# Side-chain replacements in a minibinder against a HEPN domain protein

The target was a HEPN domain-containing protein from Rhizobiaceae, possibly a single domain of the full protein.

Target sequence: MDLAHPDQSAKVRDILALATQYRDAAVKLGEGVSKPNHIPRRLLALHSIELYLNALLLAKGIDQKTICGFEHDLGERTRIAVNAGLVLRSRTAEHLATLSRNREYIVIRYGPVPTAKLSQINRVMATLDEVSKRVRRMLRAT

Its site combined a largely nonpolar helical surface, edged by charged residues, with loops bearing arginines, tyrosines and isoleucines. A 75-residue minibinder faced this site with two helices.

Starting binder: SESEEVRLLKRALRRLIYATLKYLGLDPDSPEAKKLARKMLRQFKYDLEQAGFDTSSFTDEAFSQEAIEAEHRAQ

Predicted structure:
Amino acid sequence: MDLAHPDQSAKVRDILALATQYRDAAVKLGEGVSKPNHIPRRLLALHSIELYLNALLLAKGIDQKTICGFEHDLGERTRIAVNAGLVLRSRTAEHLATLSRNREYIVIRYGPVPTAKLSQINRVMATLDEVSKRVRRMLRAT
Amino acid sequence: SESEEVRLLKRALRRLIYATLKYLGLDPDSPEAKKLARKMLRQFKYDLEQAGFDTSSFTDEAFSQEAIEAEHRAQ
């Protein structure tokens, strides 16, 4: 662990703030709309999850170029985050792997090949809730 | 003055378009890539409008290939 440079800590805080903005927007969007099609809400929620994981990985010393190289792979991010000490319930870790395996970020209504394997929106929001709490708790302790 | 939610949706959609073009191996300057990006924008705007959002700021300029690539570089 090198000395955390002030701009490195600020970058982690900025990413965490952005992740929280996406989470709050996903929650707020669901409150104002009672639609079975939650595609915009899903997109916001998946972005939030990715950013929470990015903040944790950066805080653990993985450089931003490496993090960008994961593209939108939530499964790879989760594997590395867990190896760095993130504690998730098995259901949540499994869901993050499934999101990656099914390419749910790309394979939504607008993607190249639709599948019937989109997670239920309540499961996505539950995963977001746990990831946000666990990442924030872990980063608060450091 | 667009809402924070709309601003974040635009950023997220630009990132989704970039990821889709990369997944398909499309040259971002190709007519095929531009056609797909416009289709994705149109379909997403439809979903937002059904959800009651004002989509007037979802312009072709905000989703130009330059804007999409700039969003990717900023992340």
């Amino acid at each position: 662990m090198d000395l955390a440079h002030p701009d490195q800590s600020a970058k982690v805080r900025d990413i965490l703030a952005l992740a929280t903005q996406y989470r709050d927007a996903a929650v707020k969007l669901g409150e104002g709309v009672s639609k079975p099609n939650h595609i915009p809400r899903r997109l916001l929620a998946l972005h939030s999850i990715e950013l929470y994981l990015n903040a944790l990985l950066l805080a653990k010393g993985i450089d931003q170029k490496t993090i960008c190289g994961f593209e939108h792979d939530l499964g790879e991010r989760t594997r590395i985050a867990v190896n760095a000490g993130l504690v998730l319930r098995s259901r949540t870790a499994e869901h993050l792997a499934t999101l990656s395996r099914n390419r749910e970020y790309i394979v939504i209504r607008y993607g190249p090949v639709p599948t019937a394997k989109l997670s239920q929106i309540n499961r996505v929001m539950a995963t977001l809730d746990e990831v946000s709490k666990r990442v924030r708790r872990m980063l608060r302790a450091t | 003055s667009e809402s924070e939610e709309v601003r974040l949706l635009k950023r997220a959609l630009r990132r989704l378009i970039y990821a889709t073009l990369k997944y398909l191996g499309l040259d971002p300057d190709s007519p095929e890539a531009k056609k797909l990006a416009r289709k994705m924008l149109r379909q997403f705007k439809y979903d937002l409008e059904q959800a009651g959002f004002d989509t007037s700021s979802f312009t072709d300029e905000a989703f130009s290939q330059e804007a999409i690539e700039a969003e990717h570089r900023a992340q």

Binder helix 1 ran from target Ala25 and Lys28, past His47, to Arg103, while helix 2 lay against target Pro40 and Tyr110. All structures and binding outcomes described here were predicted, and none was measured. Each step altered the parent sequence, meaning the best design up to that point, and only improvements were carried forward.

## Step 1: p.Leu8Thr

With p.Leu8Thr, the binder ended up with far worse predicted binding. Leu8, on helix 1, had rested against target Gln21 and Tyr22, whereas the variant could not be placed reliably. Threonine is shorter, more polar and less suited to helices, any of which may have contributed.

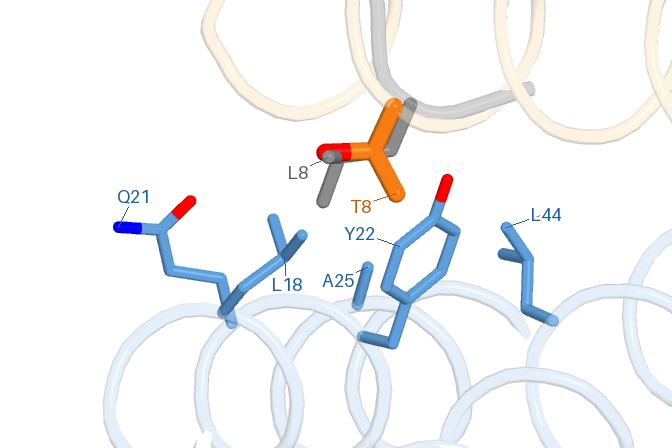
p.Leu8Thr overlaid on the parent pose, with the old side chain gray, the new one orange, and target residues including Gln21 and Tyr22 blue. Dashes in these pictures mark polar contacts in a single prediction; the text counts only contacts that most of the models share.

## Step 2: p.Leu8Phe

Once p.Leu8Phe was introduced, the modelled interaction weakened sharply. No dependable arrangement emerged, although the residue facing target Gln21 and Tyr22 remained hydrophobic. Together with the threonine result, this suggested that leucine's shape mattered as well as its nonpolar character.

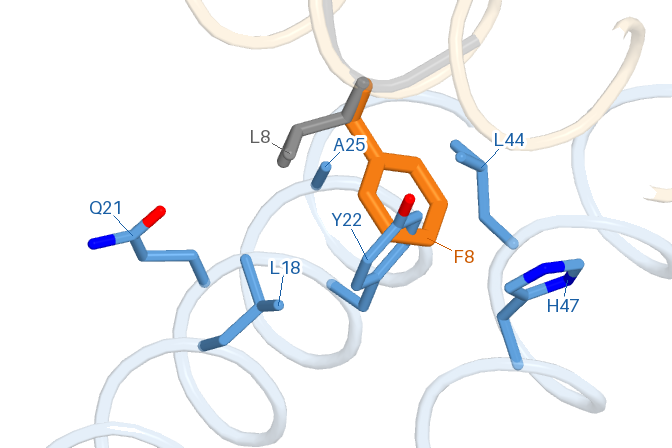
p.Leu8Phe overlaid on the parent pose, near target Gln21, Tyr22 and Leu44.

## Step 3: p.Leu48Asn

With p.Leu48Asn, predicted binding came out much weaker than for the parent sequence. Leu48, on helix 2, had covered target Pro40, and the variant found no convincing placement. An amide was probably a poor partner for the nonpolar proline ring.

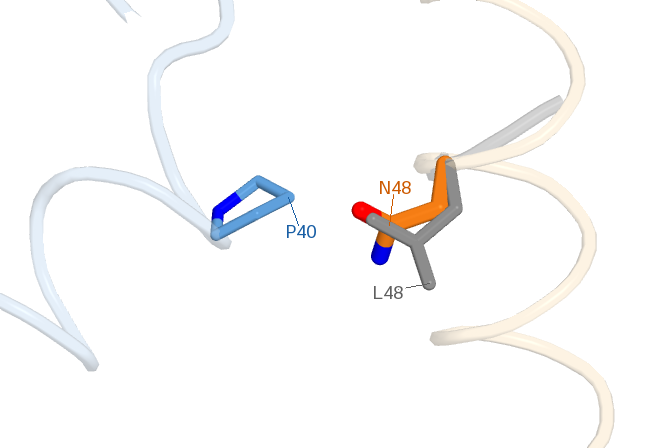
p.Leu48Asn overlaid on the parent pose, beside target Pro40.

## Step 4: p.Met40Ala

For p.Met40Ala, the computed verdict was neutral, and the parent sequence was kept. Met40, on helix 2, had leaned on target Tyr110, while alanine only grazed target Val107. Binder Asp47 also stopped packing against target Arg109. The long methionine side chain appeared dispensable.

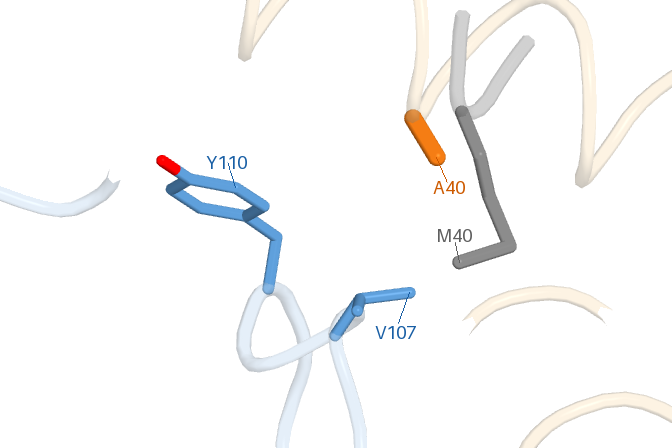
p.Met40Ala with target Val107 and Tyr110.

## Step 5: p.Tyr23Gln

The replacement p.Tyr23Gln seemed to hurt predicted binding severely. Tyr23, late in helix 1, had contacted target Arg103, Ile106 and Pro112, but with glutamine the binder's position became uncertain. The smaller amide presumably could not replace a broad ring against this loop.

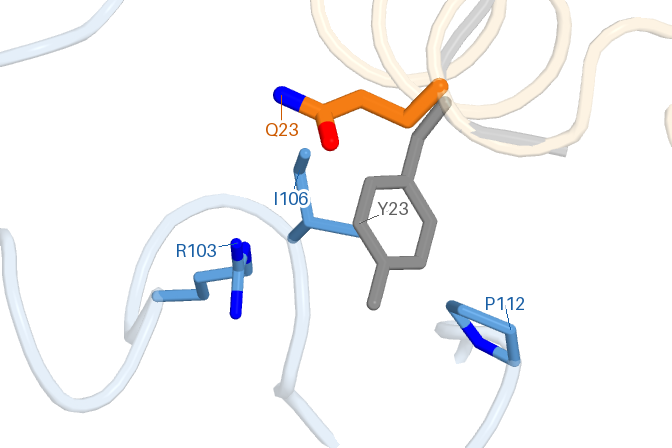
p.Tyr23Gln overlaid on the parent pose, with target Arg103, Ile106 and Pro112.

## Step 6: p.Thr20Glu

In this binder, p.Thr20Glu boosted predicted binding and entered the parent sequence. Thr20, on helix 1, had only brushed target Ile106 and Pro112. Glutamate lay against Ile106 and formed a salt bridge with target Arg103, so its reach and charge plausibly suited this loop. Binder Phe44 and Asp47 also gained contact with target Ile39, although some contacts elsewhere were lost.

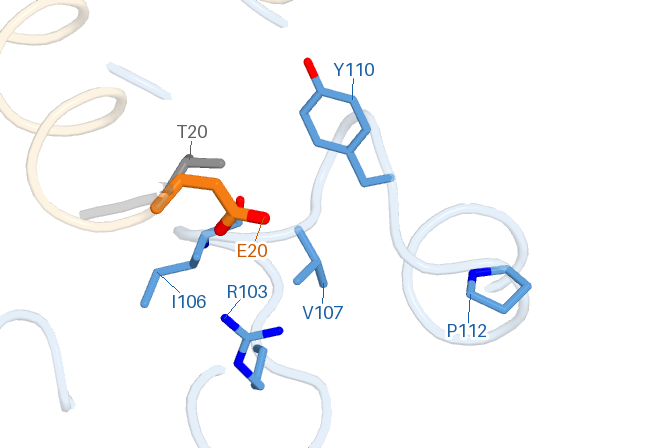
p.Thr20Glu with target Arg103, Ile106 and Pro112.

## Step 7: p.Leu8Ser, p.Arg15Asn and p.Asp47Gln

Given p.Leu8Ser, p.Arg15Asn and p.Asp47Gln together, the binder ended up with far poorer modelled binding. The parent sequence had set Leu8 against target Tyr22, with salt bridges from Arg15 to target Glu50 and from Asp47 to target Arg109. The variant had no reliable pose. Earlier steps made position 8 a suspect, but the effects could not be separated.

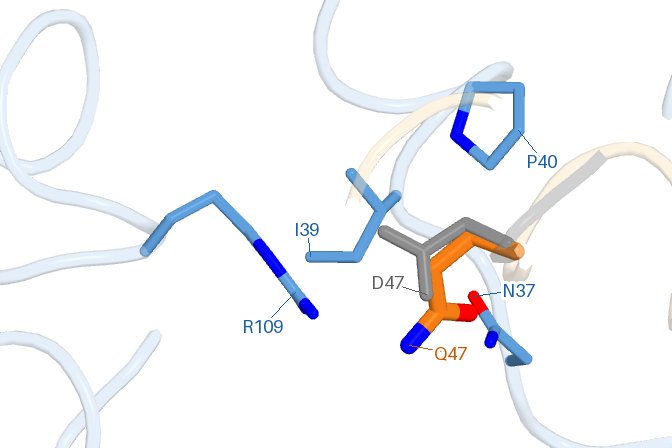
p.Asp47Gln overlaid on the parent pose, with target Ile39, Pro40 and Arg109.

## Step 8: p.Leu48Arg

Once p.Leu48Arg was introduced, the predicted interaction weakened greatly. Leucine's contact with target Pro40 gave way to an uncertain complex, as it had with asparagine. This spot apparently favored a nonpolar side chain over either a neutral polar or a positively charged one.

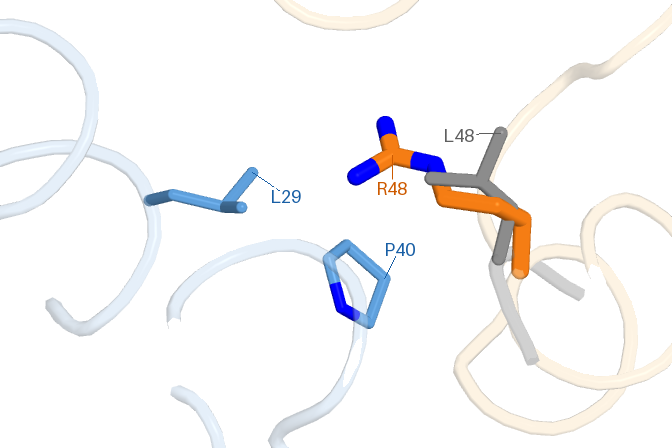
p.Leu48Arg overlaid on the parent pose, near target Leu29 and Pro40.

## Step 9: p.Glu5Asp

With p.Glu5Asp, computed binding came out weaker than for the parent sequence. Glu5, early in helix 1, had touched target Ala25 and formed a salt bridge with target Lys28. Aspartate kept only the Ala25 contact. Despite its identical charge, it was probably too short to reach the lysine.

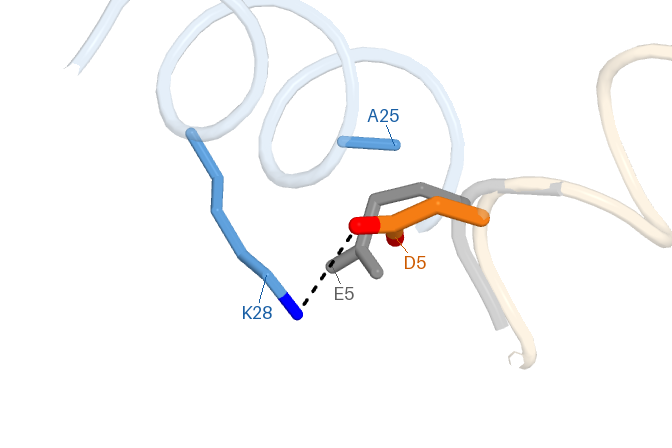
p.Glu5Asp with target Ala25 and Lys28.

## Step 10: p.Leu8Phe, p.Leu9Ser and p.Leu48Val

For p.Leu8Phe, p.Leu9Ser and p.Leu48Val, the predicted verdict was strongly unfavorable. The binder shifted, with Phe8 meeting target Leu29 and Pro40 instead of Gln21 and Tyr22. Ser9 lost leucine's hold on target Pro40 and Leu44, although Val48 still reached Pro40. The bridge from binder Glu5 to target Lys28 also broke. Together, the leucines seemed to have kept the helices in position.

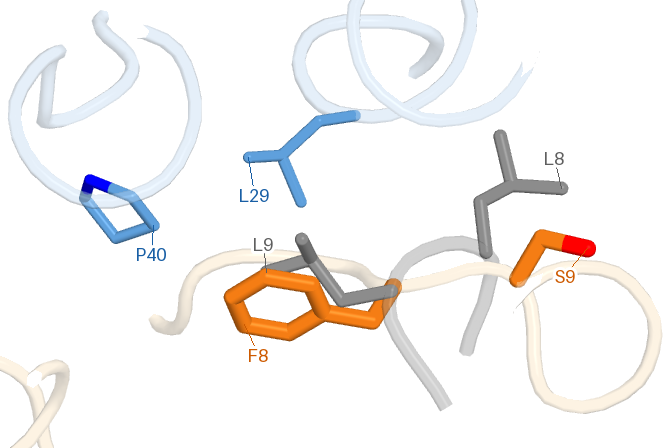
p.Leu8Phe and p.Leu9Ser near target Leu29 and Pro40, with the old binder overlaid on the new pose.

## Step 11: p.Gln50Glu

The replacement p.Gln50Glu seemed to help predicted binding and was carried forward. Gln50, on helix 2, had rested on target Asn37, whereas glutamate merely skimmed Pro36 and Asn37, so local contacts did not explain the gain. The benefit may have been indirect: binder Leu16 and Phe44 now reached target Ile108, and binder Lys39 hydrogen-bonded to the backbone of target Tyr110.

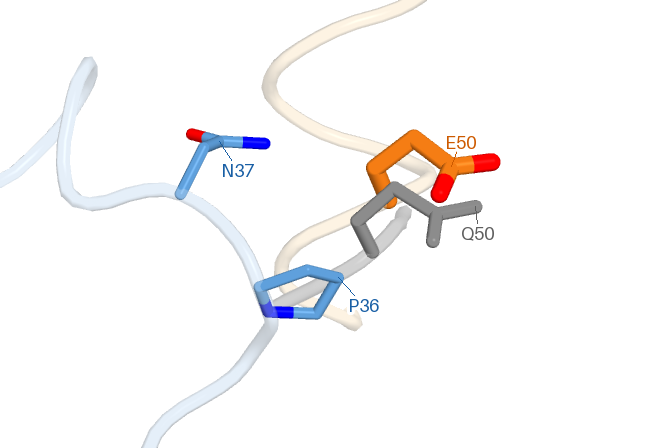
p.Gln50Glu with target Pro36 and Asn37.

## Step 12: p.Gln43Asn

After p.Gln43Asn, the binder ended up with worse predicted binding. The shorter amide on helix 2 contacted target Gly111 instead of Ile108, and binder Glu20 and Lys39 lost their hydrogen bonds to target Tyr110. The cost may have come from these neighboring losses.

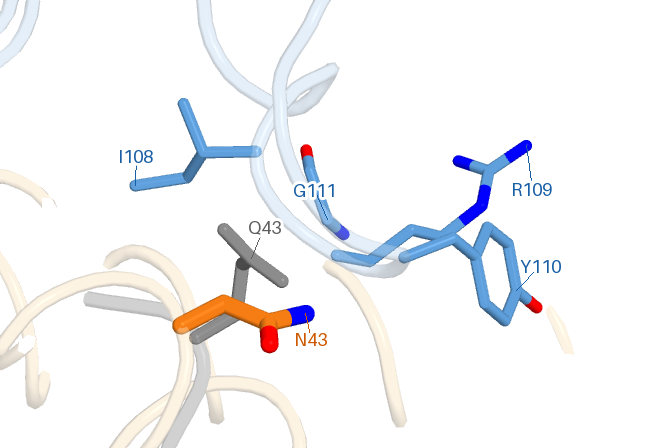
p.Gln43Asn with target Ile108, Tyr110 and Gly111.

## Step 13: p.Ala19Arg, p.Tyr23Arg and p.Gln43Asn

Once p.Ala19Arg, p.Tyr23Arg and p.Gln43Asn were introduced, the modelled interaction persisted at about the same strength, and none was retained. Ala19, on helix 1, had scarcely reached target His72. Arg19 formed a salt bridge with target Glu50 and a hydrogen bond to the Glu71 backbone, though near the like-charged Arg77. Binder Arg23 lay against target Arg103, also positive, and Asn43 only brushed target Ile108 and its neighbors. Gains and losses may have cancelled.

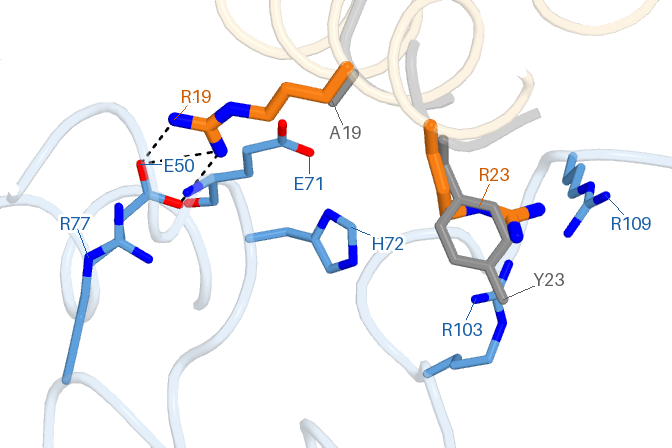
p.Ala19Arg and p.Tyr23Arg with target Glu50, Glu71, Arg77 and Arg103.

## Step 14: p.Tyr23Leu

With p.Tyr23Leu, predicted binding came out far weaker than for the parent sequence. Leucine hardly reached target Arg103, where tyrosine had rested, and binder Glu20 lost its polar links to target Arg103 and Tyr110. Hydrophobicity alone appeared insufficient at position 23.

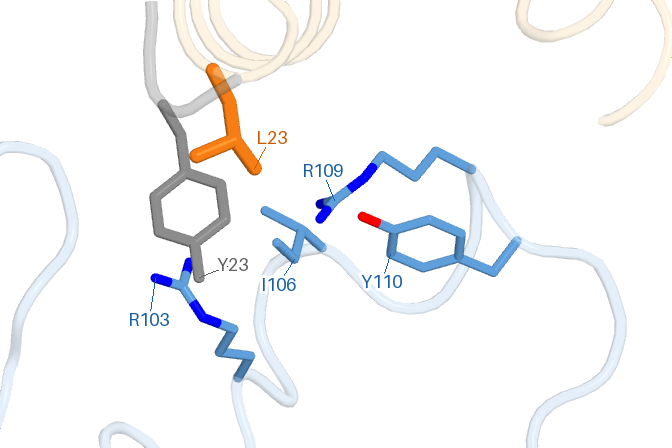
p.Tyr23Leu with target Arg103, Arg109 and Tyr110.

## Step 15: p.Glu4Ile, p.Arg15Phe and p.Ala19Arg

For p.Glu4Ile, p.Arg15Phe and p.Ala19Arg, the computed verdict was favorable, and all three helix 1 replacements joined the parent sequence. Glu4 had grazed target Gln21, while Ile4 made no lasting contact. Phe15 kept arginine's packing against target His47 without its hydrogen bond. Arg19 again reached well beyond alanine to engage target Glu50, Glu71 and His72. Moving the positive charge one turn along the helix may have suited this acidic patch, but no single replacement could be credited.

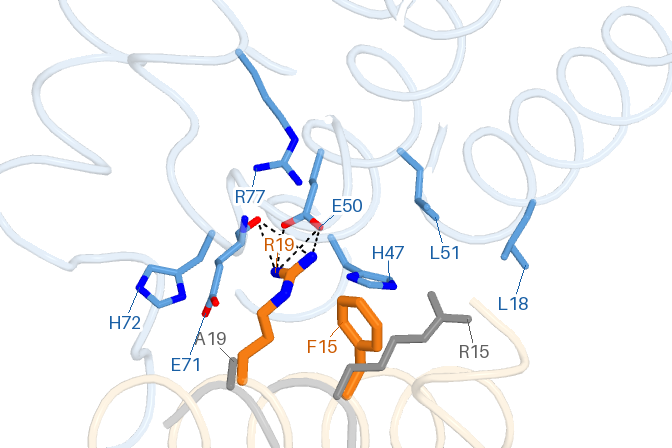
p.Arg15Phe and p.Ala19Arg with target His47, Glu50, Glu71 and His72.

## Step 16: p.Tyr23Arg

The replacement p.Tyr23Arg seemed not to matter for predicted binding and was not kept. Like tyrosine, arginine lay against target Arg103, despite their shared charge and the loss of binder Glu20's salt bridge. Its long side chain and flat guanidinium group may have provided a surface that glutamine and leucine could not.

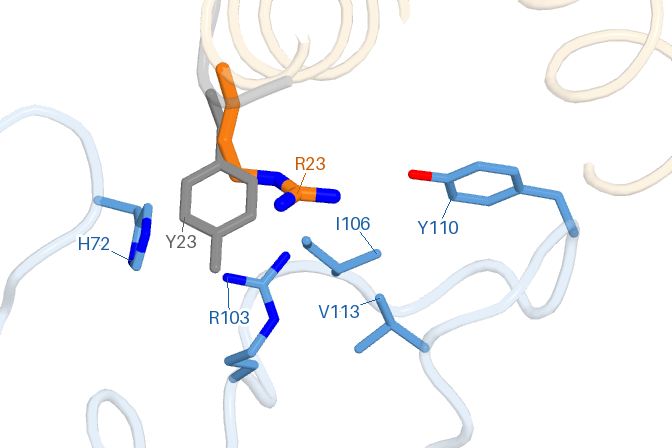
p.Tyr23Arg with target Arg103, Ile106 and Tyr110.

## Step 17: p.Leu8Ala, p.Leu9Val and p.Phe44Arg

In this binder, p.Leu8Ala, p.Leu9Val and p.Phe44Arg greatly reduced predicted binding. The pose moved, Ala8 lost target Gln21, and Val9 lost target Pro40. Phe44, on helix 2, had nestled among target Ile39, Pro40, Leu43 and Ile108. Arginine kept only Ile108 and hydrogen-bonded to the target backbone at Val107 and Gly111. These bonds apparently could not offset the combined loss of nonpolar packing.

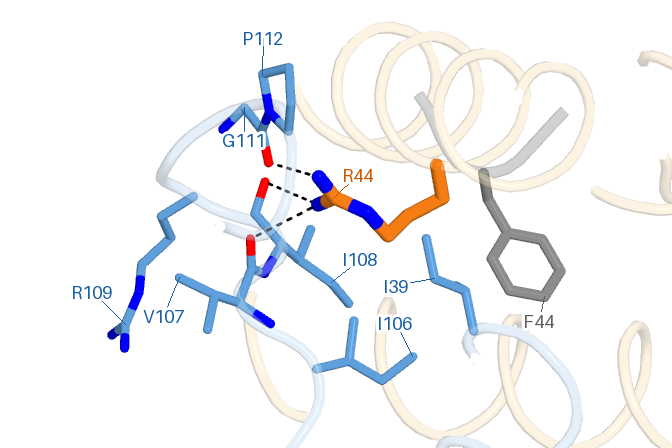
p.Phe44Arg with target Ile39, Val107, Ile108 and Gly111.

## Step 18: p.Gln43Asn

When p.Gln43Asn was applied to the updated parent sequence, predicted binding ended up about as before, and glutamine stayed. Asparagine exchanged contact with target Ile108 for a hydrogen bond to the Arg109 backbone. The bonds to target Tyr110 were not lost this time, which may explain the difference from step 12.

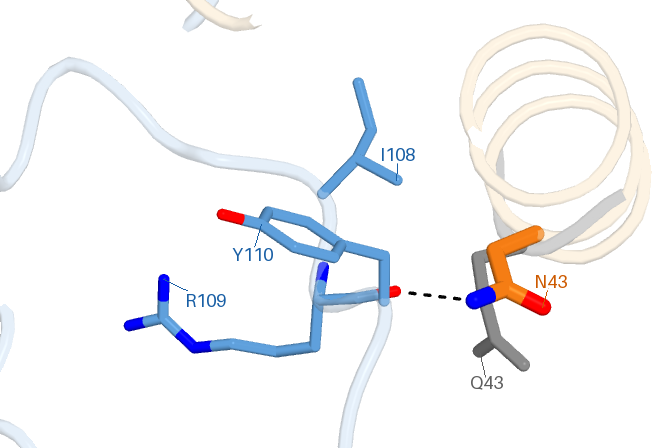
p.Gln43Asn with target Ile108, Arg109 and Tyr110.

## The resulting design and the target's preferences

The best design carried p.Glu4Ile, p.Arg15Phe, p.Ala19Arg, p.Thr20Glu and p.Gln50Glu. It was predicted to bind far better than the starting binder, through a confidently modelled interface.

Final binder: SESIEVRLLKRALRFLIYRELKYLGLDPDSPEAKKLARKMLRQFKYDLEEAGFDTSSFTDEAFSQEAIEAEHRAQ

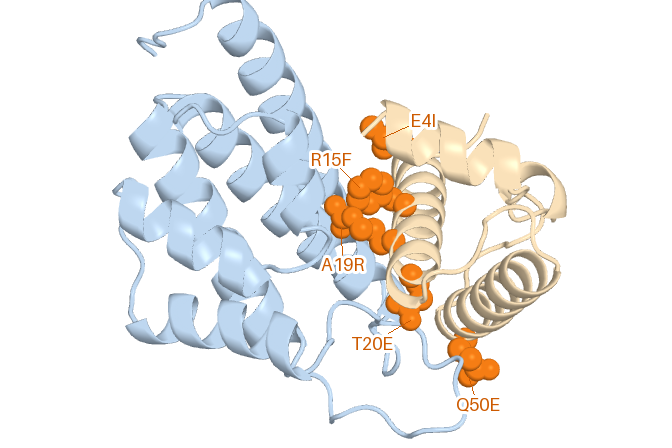
The final complex, with the target pale blue, the binder pale orange and side chains that differ from the start as orange spheres.

The predictions favored a nonpolar core, with binder Leu8 against target Gln21 and Tyr22, and binder Leu48 over target Pro40. Binder Leu9 and Phe44 completed this patch, although they were changed only alongside other residues.

Around the core, the predictions favored long charged side chains: Glu5 facing target Lys28, Glu20 facing target Arg103 and Tyr110, and Arg19 facing target Glu50. The last brought a gain only together with Ile4 and with Phe15, which covered target His47. Binder position 23 suited a large, flat-ended residue, either tyrosine or arginine, and Glu50 on the binder helped without a clear direct partner.

The changes to avoid, by these predictions, were smaller or aromatic residues at binder position 8, polar ones at 48, glutamine or leucine at 23, and a shortened acid at 5. Met40 tolerated truncation, whereas glutamine remained the safer choice at 43, where the effect of asparagine depended on the surrounding sequence.